The target is a bacterial DUF1653 domain-containing protein.

Target sequence: MEWISFFGPRRPINGQKVYYFGEAIGVWRGRYEIHHEDLVCEHILICEENPGIVDRMDAPWWQPYEGQPKPQRPETDYPKDYPNS

Starting minibinder sequence: GFRVDLKIERDANGNFRVVVRFSDGVVQVLGPYPTRREARAAKDRARAIAAANPDSQRRIQRELRRLQ

A model of the two together, with the target as the first chain:
């Protein structure tokens, strides 16, 4: 399964189960959610292995979780379109 | 509900910081960092600390101070 940039045109849908990657944490399984609060649309990742942790969306890489085992990490820590500023 | 809420914010100087919010209203801030990537790395470390300490906010706070 190919890793997809969170900052590219293909985004998860609300409630989608995903694998996601961060350089210091590795690959995790979670759920992508879109929350609307006070006219703000927030995109968050909820770790299914630690559901009490809310991670506001800025993970660099994702892929759909469809029951497959944990993939190898992406070849680079950050996609070319990662917003560094 | 949540135990720990993690967010990256840009500050007034154009640097980045990690805001760690707990359900009891306590907030810890990591940074400043000159780039989003550095703040992301710090947020990932904070997340790992929170994951390793599911039952102790005090231990999480202690470990986060070592990142500051």
């Amino acid at each position: 399964m190919e890793w997809i940039s969170f900052f590219g045109p293909r985004r998860p849908i609300n409630g989608q189960k995903v694998y996601y990657f961060g350089e210091a944490i590795g690959v995790w399984r979670g759920r992508y959610e879109i929350h609307h609060e006070d006219l703000v649309c927030e995109h968050i990742l909820i770790c299914e292995e630690n559901p009490g942790i809310v991670d506001r969306m800025d993970a660099p890489w994702w892929q759909p979780y469809e029951g497959q085992p944990k993939p190898q990490r992406p070849e680079t820590d950050y996609p070319k379109d990662y917003p560094n500023s | 509900g949540f135990r720990v809420d993690l967010k990256i914010e840009r500050d007034a100087n154009g640097n980045f910081r990690v805001v760690v919010r707990f359900s009891d209203g306590v907030v810890q801030v990591l940074g400043p960092y000159p780039t989003r990537r550095e703040a992301r790395a710090a947020k990932d470390r904070a997340r790992a600390i929170a994951a390793a300490n599911p039952d102790s906010q005090r231990r999480i706070q202690r470990e986060l101070r070592r990142l500051q």

All structures and outcomes here were computed rather than measured, with changes in binding reflecting how a model judged each variant's predicted interface.

Trial 1 was Arg47→Val in the binder's first helix. The arginine had touched the target's Tyr20, Ile25 and Cys47, with a hydrogen bond to Tyr20 and a salt bridge to Asp55. The variant came out ahead in the prediction and became the parent sequence. Val47 lay against target Ile25 and Trp28, and binder Ala51 also reached Trp28. A compact nonpolar side chain probably suited this hydrophobic patch well enough to outweigh the lost polar bonds.

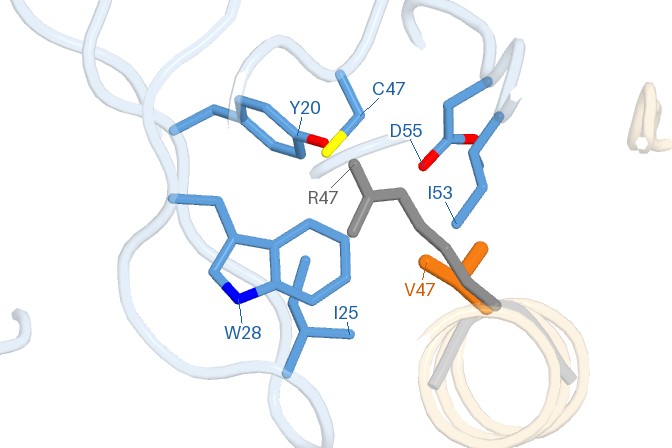
Arg47→Val near target Tyr20, Ile25, Trp28 and Asp55, with the old side chain gray, the new one orange and target residues blue. Here and below, any dashes link polar atoms that lie close in one sampled model; some don't hold up in repeat predictions, and the text doesn't count them.

Trial 2 made Arg40→Lys in the same helix, where arginine formed salt bridges with target Asp55 and Asp58 and touched Ala59, Tyr78 and Tyr82. This replacement underperformed in silico. Lysine kept the bridge to Asp58 but not to Asp55, suggesting that arginine's broad guanidinium group was better at spanning both carboxylates.

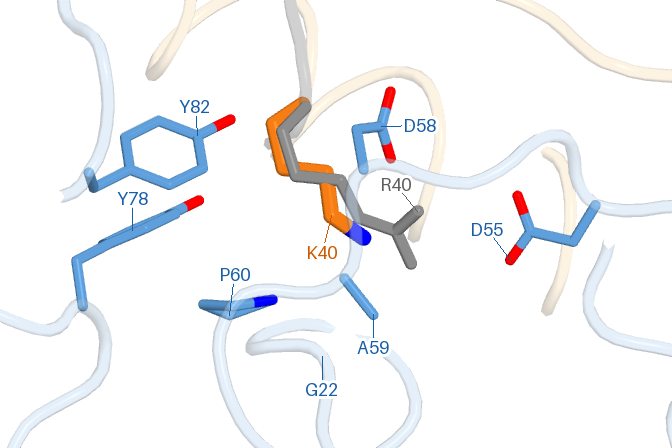
Arg40→Lys among target Asp55, Asp58, Tyr78 and Tyr82.

Trial 3 combined Arg45→Tyr/Ala51→His, further along the helix. Arg45 had only grazed target Ala24, while Ala51 rested on Trp28 and Asn50. The pair was computed to be unfavorable. Tyr45 settled on Ala24 and His51 met Trp28, Cys47 and Ile53, but binder Val47 lost Trp28. The histidine may have crowded its small neighbor away, although neither replacement was tested alone.

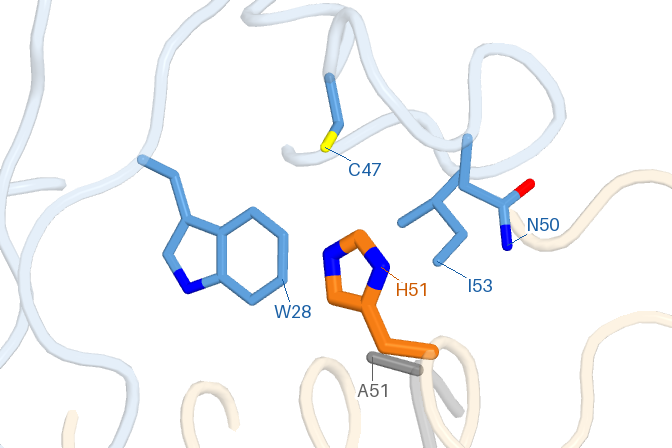
Ala51→His beside target Trp28, Cys47, Asn50 and Ile53.

Trial 4 was Ala41→Leu, at a helix position that brushed target Glu23 and Tyr78. The prediction was essentially unchanged, and the parent sequence stayed. Leucine made fuller contact with Glu23, but binder Asp44 lost a hydrogen bond to the target's Ile25 backbone, so gains and losses may have canceled.

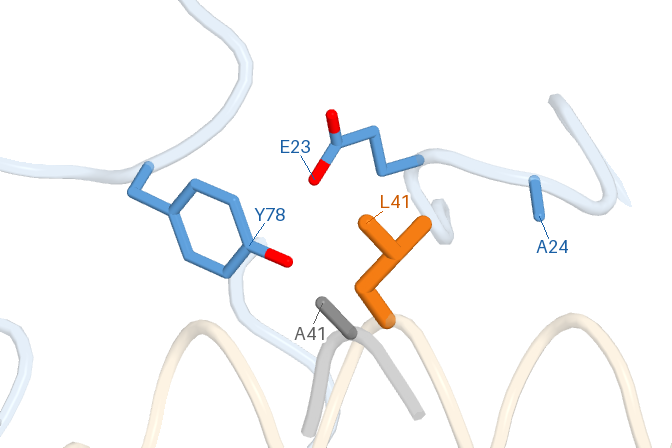
Ala41→Leu near target Glu23, Ala24 and Tyr78.

Trial 5 tested Ile8→Val/Arg45→Tyr/Ala51→His. Ile8, in the binder's first strand, had leaned on target Asp58, with Arg45 near Ala24 and Ala51 on Trp28 and Asn50. The variant came out far behind in the prediction. Binder Val47 again lost Trp28, and Val8 scarcely reached Asp58. Since only Val8 distinguished this from trial 3, the shorter side chain probably deepened the loss.

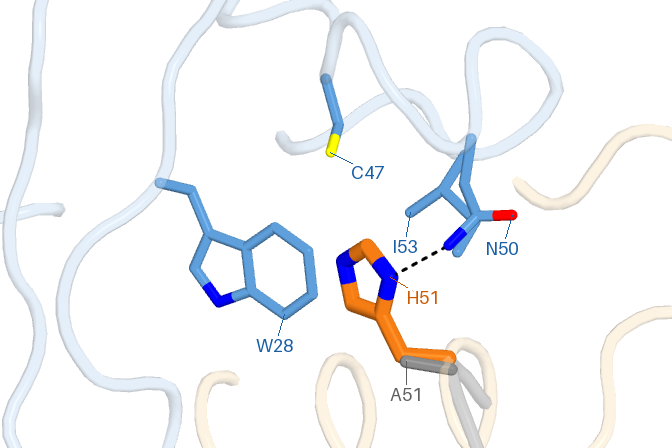
Ala51→His with target Trp28, Cys47, Asn50 and Ile53.

Trial 6 paired Ala41→Leu/Arg45→Tyr, replacing helix residues that made only glancing contact with target Glu23, Tyr78 and Ala24. It outperformed the parent sequence in silico, and both replacements were carried forward. Leu41 lay on Glu23 and Tyr45 on Ala24, covering more of that target loop. Leu41 alone had been neutral, so the tyrosine apparently supplied the gain, by itself or in concert with the leucine.

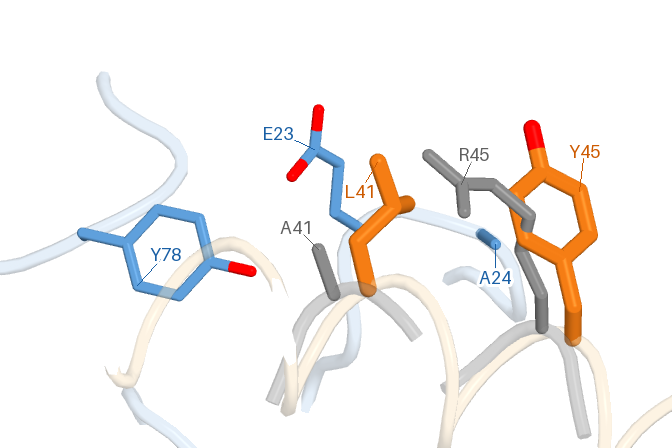
Ala41→Leu/Arg45→Tyr over target Glu23, Ala24 and Tyr78.

Trial 7 introduced Val4→Tyr/Ala51→Gly. Val4, in the first strand, shared backbone hydrogen bonds with target Gly52 and Val54, and Ala51 touched Trp28 and Asn50. Together they were expected to hurt binding greatly. Tyr4 kept the backbone bonds and added contact with target Ile53, while Gly51 lost Trp28. Glycine may have both thinned the hydrophobic contact and loosened the helix, though the tyrosine could share the blame.

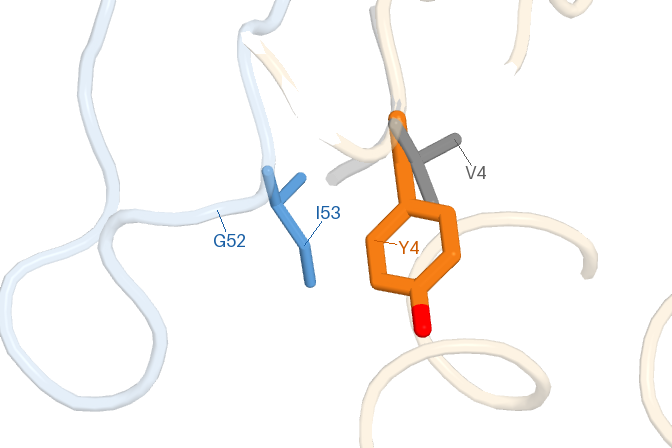
Val4→Tyr beside target Gly52 and Ile53.

Trial 8 was Phe2→Asp/Lys7→Asp. Phe2, in the binder's opening loop, had skimmed target Gly52 and Val54, and Lys7, in the strand, lay along Arg56. The variant fell behind in the prediction. Asp7 still touched Arg56 but sat close to target Asp58, and binder Arg3 lost its backbone bond to Gly52. Repulsion from an already acidic surface was a plausible contributor.

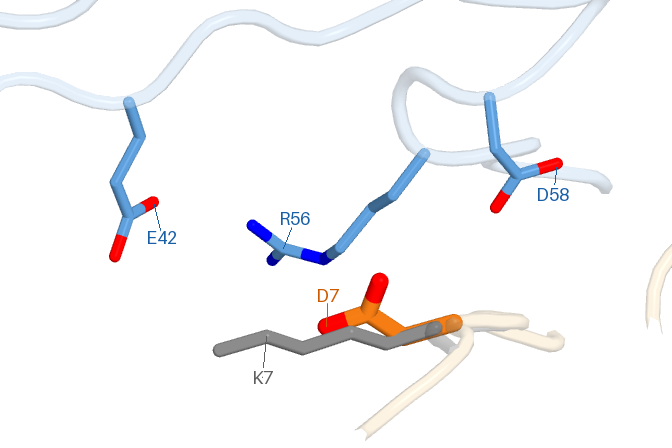
Lys7→Asp near target Glu42, Arg56 and Asp58.

Trial 9 made Asp5→Glu/Leu41→Ala/Lys43→Ala. Asp5, in the strand, had a salt bridge to target Arg56, and Leu41 covered Glu23. Lys43, in the helix, bridged to Asp55 and Asp58 and hydrogen-bonded to the Arg56 backbone. The set was computed to be strongly unfavorable, and the binder shifted on the target. Glu5 kept its bridge, but Ala41 hardly reached Glu23 and Ala43 had no lasting contact. Losing the lysine's charge pairing was a likely, though not isolated, cause.

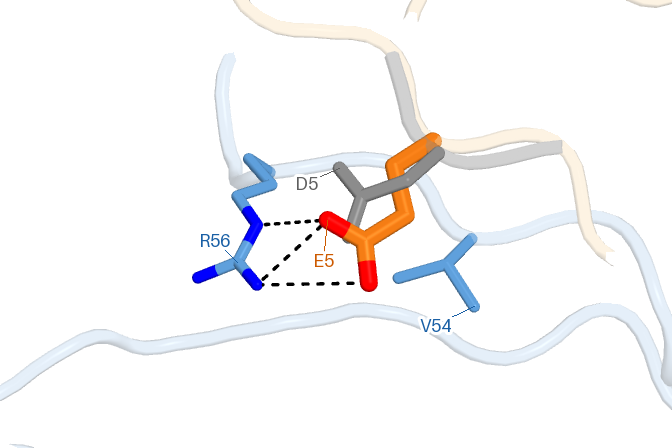
Asp5→Glu beside target Val54 and Arg56.

Trial 10 tested Arg3→Gln/Ile8→Val/Lys43→Arg. Arg3, in the opening loop, had hydrogen-bonded to the backbone of target Pro51 and Gly52, Ile8 touched Asp58, and Lys43 paired with Asp55 and Asp58. This variant underperformed badly in silico. Gln3 moved to target Val54 and Val8 to Met57, while Arg43 bridged only to Asp55. All three had given up contacts, and the weakened hold on Asp58 may have mattered most.

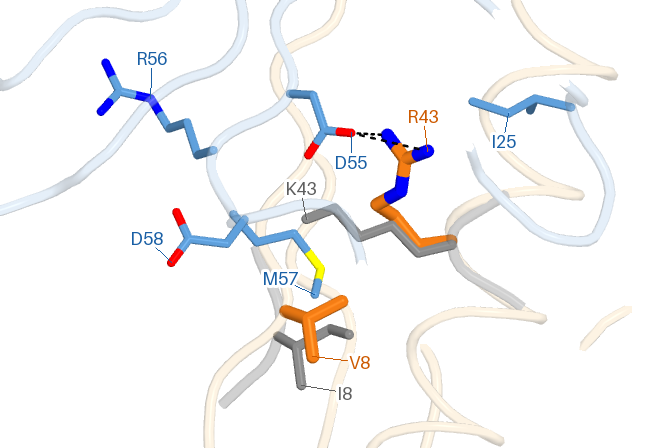
Lys43→Arg/Ile8→Val around target Asp55, Arg56, Met57 and Asp58.

Trial 11 combined Leu6→Tyr/Arg37→Ser. Leu6, in the strand, had backbone bonds to target Val54 and Arg56, and Arg37, early in the helix, lay against Tyr78, Tyr82 and Asn84. The pair came out far behind in the prediction, and the binder could not be placed reliably. With no contacts to inspect, the cause remained open: tyrosine may have been too bulky, or serine too short to reach the aromatic rings.

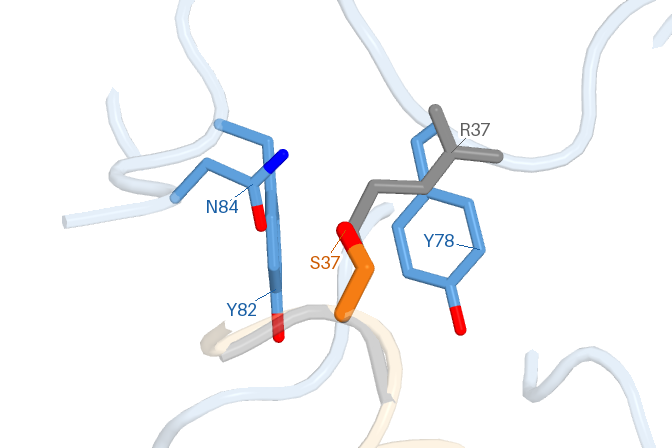
Arg37→Ser, superimposed on the parent sequence's pose, with target Tyr78, Tyr82 and Asn84.

Trial 12 was Lys7→Phe/Tyr45→Asn, at residues resting on target Arg56 and Ala24, respectively. These replacements were expected to hurt considerably. Phe7 stayed on Arg56, but Asn45 almost lost Ala24. That fitted a benefit from a ring at position 45, though removing a positive charge at position 7 may also have counted.

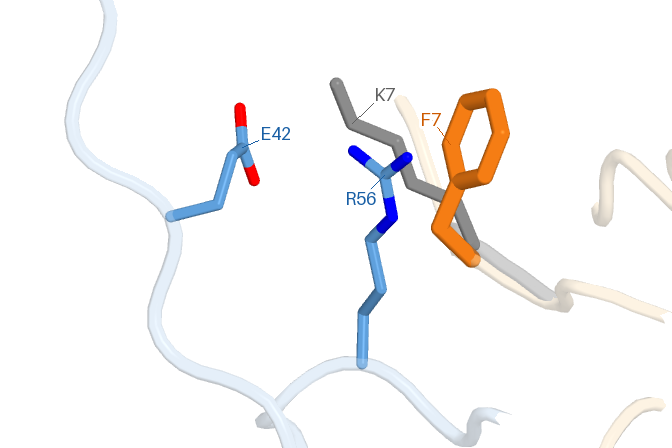
Lys7→Phe near target Glu42 and Arg56.

Trial 13 introduced Phe16→Asn/Arg40→Glu. Phe16, in the binder's second strand, had touched target Ser85, and Arg40 bridged to Asp55 and Asp58. The result was computed to be highly unfavorable. Asn16 hydrogen-bonded to the Ser85 backbone and Glu40 to target Tyr82, but both salt bridges were gone. Placing a carboxylate beside Asp58 probably turned attraction into repulsion.

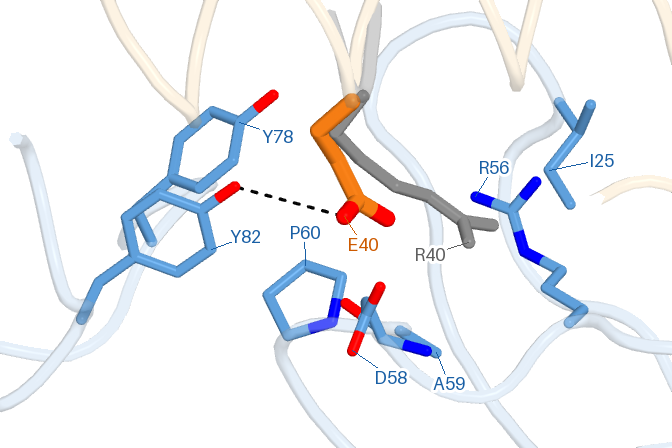
Arg40→Glu among target Asp58, Ala59, Tyr78 and Tyr82.

Trial 14 made Arg3→Ser/Arg37→Glu/Lys43→Asp. The old residues had engaged, in turn, target Pro51 and Gly52, the region around Tyr78 and Tyr82, and Asp55 and Asp58. The variant underperformed severely in silico, with no trustworthy binding pose. Trading three positive charges for two negative ones presumably clashed with the acidic site, especially at position 43.

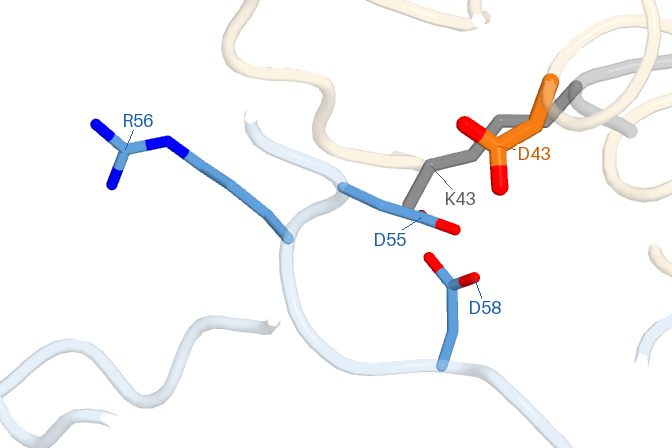
Lys43→Asp, overlaid on the parent sequence's pose, with target Asp55, Arg56 and Asp58.

Trial 15 paired Lys7→Tyr/Leu41→Ala, where lysine had touched target Arg56 and leucine Glu23. It came out far behind in the prediction. Both contacts survived, while binder Arg36 and Arg37 lost hydrogen bonds to the target's tail at Pro83 and Asn84. The local contacts did not explain so large a drop.

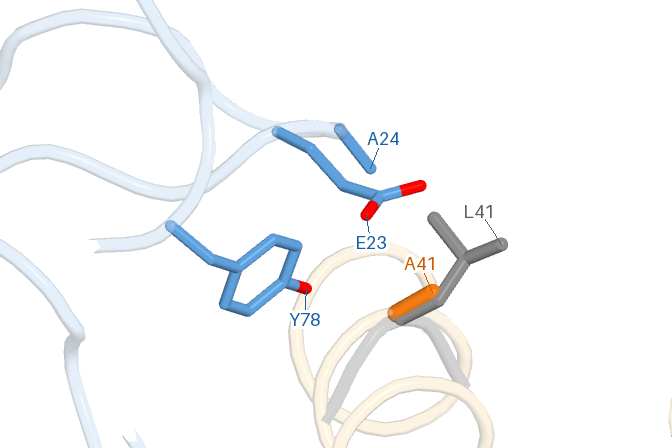
Leu41→Ala near target Glu23, Ala24 and Tyr78.

Trial 16 tested Arg3→Gln/Phe16→Asn. Arg3 had bonded to the backbone of target Pro51 and Gly52, and Phe16 rested on Ser85. The combination was expected to hurt. Gln3 held Gly52 but lost Pro51, Asn16 only grazed Ser85, and binder Arg36 lost its bonds to Pro83 and Asn84. Small losses at both ends of the interface may have added up.

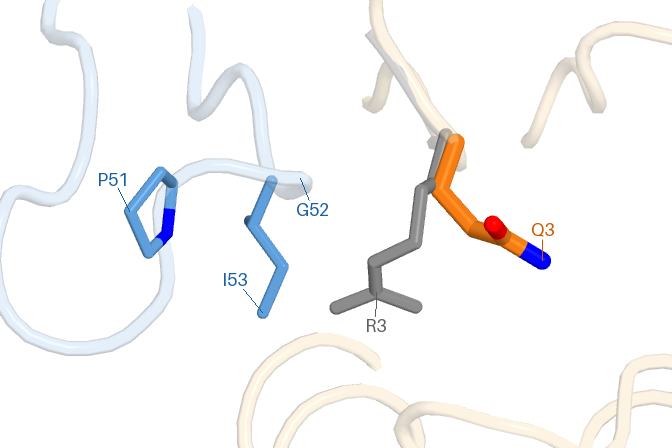
Arg3→Gln beside target Pro51, Gly52 and Ile53.

Trial 17 was Arg36→Leu/Asp44→Lys, both in the first helix. Arg36 had touched target Tyr82 and hydrogen-bonded to Pro83 and Asn84. Asp44 sat against the Gly22–Ile25 stretch, bonding to the backbone of Glu23 and Ala24. The pair was computed to be very unfavorable, and no dependable pose emerged. A carboxylate can accept hydrogen bonds from backbone amides and a lysine side chain cannot, which may explain the loss, though Leu36 could also have contributed.

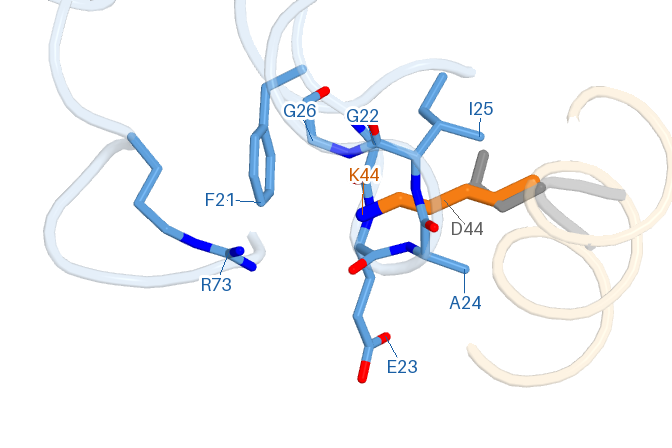
Asp44→Lys, superimposed on the parent sequence's pose, with target Gly22, Glu23, Ala24 and Ile25.

Trial 18 combined Val4→Phe/Asp5→Glu in the first strand. Val4 had backbone bonds to target Gly52 and Val54, and Asp5 a salt bridge to Arg56. The variant underperformed in silico. Phe4 kept those bonds and touched target Ile53, but Glu5 lost the bridge and approached target Glu42. Glutamate had kept that bridge in trial 9, so its displacement here may have depended on the bulky neighbor.

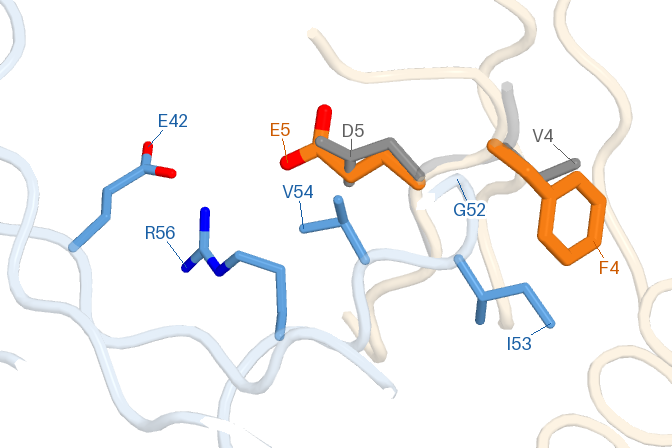
Val4→Phe/Asp5→Glu with target Glu42, Ile53, Val54 and Arg56.

Trial 19 introduced Phe2→Thr/Val47→Ile/Ala51→His. Phe2 had skimmed target Gly52 and Val54, Val47 lay on Ile25 and Trp28, and Ala51 on Trp28 and Asn50. The variant came out ahead in the prediction and became the parent sequence. Thr2 made little contact, whereas Ile47 held Ile25 and Trp28 and added target Ile53 and Asp55. His51 touched Trp28 and Ile53 and hydrogen-bonded to target Glu49. Isoleucine's extra reach may have preserved the Trp28 contact that valine lost beside histidine, although no replacement was isolated.

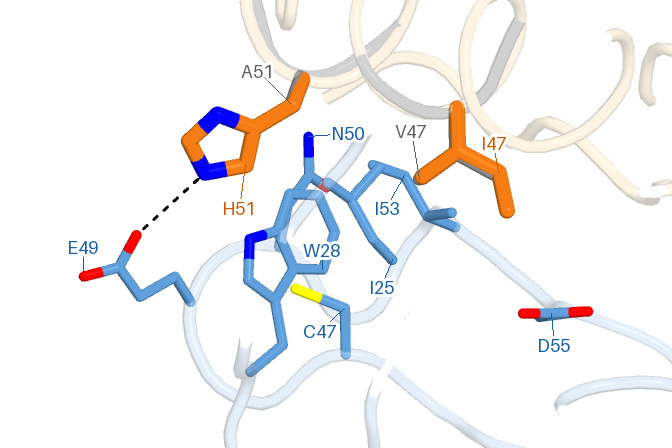
Val47→Ile/Ala51→His among target Ile25, Trp28, Glu49, Ile53 and Asp55.

That design was the best overall, far ahead of the start in the prediction and with a confidently modelled interface. It differed from the start by Phe2→Thr/Ala41→Leu/Arg45→Tyr/Arg47→Ile/Ala51→His.

Final sequence: GTRVDLKIERDANGNFRVVVRFSDGVVQVLGPYPTRREARLAKDYAIAIAHANPDSQRRIQRELRRLQ

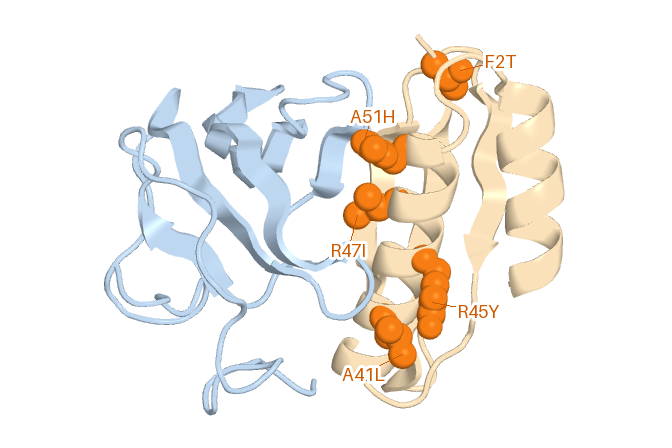
The final complex, with the target pale blue, the binder pale orange and side chains that differ from the start as orange spheres.

Against this target, the predictions favored a binder strand whose positions 4 and 6 paired with the backbone of target Gly52, Val54 and Arg56, with Asp5 bridging to Arg56 and Ile8 reaching Asp58. From the helix, they favored Arg40 and Lys43 facing target Asp55 and Asp58, Asp44 bonding to the Glu23–Ala24 backbone, and Leu41 with Tyr45 covering that loop. The target's Ile25, Trp28 and Ile53 patch suited a branched hydrophobic residue at binder position 47, with His51 faring well only in the design carrying Ile47. Binder Arg36, Arg37 and Phe16 held the target's tail.

The predictions disfavored acidic residues facing target Asp55 and Asp58, and even the conservative Arg40→Lys. Designs with aromatic residues at binder positions 4, 6 or 7, valine at 8, glycine at 51, or any replacement of Lys43 or Asp44 also fell behind, although most of that evidence came from combined replacements.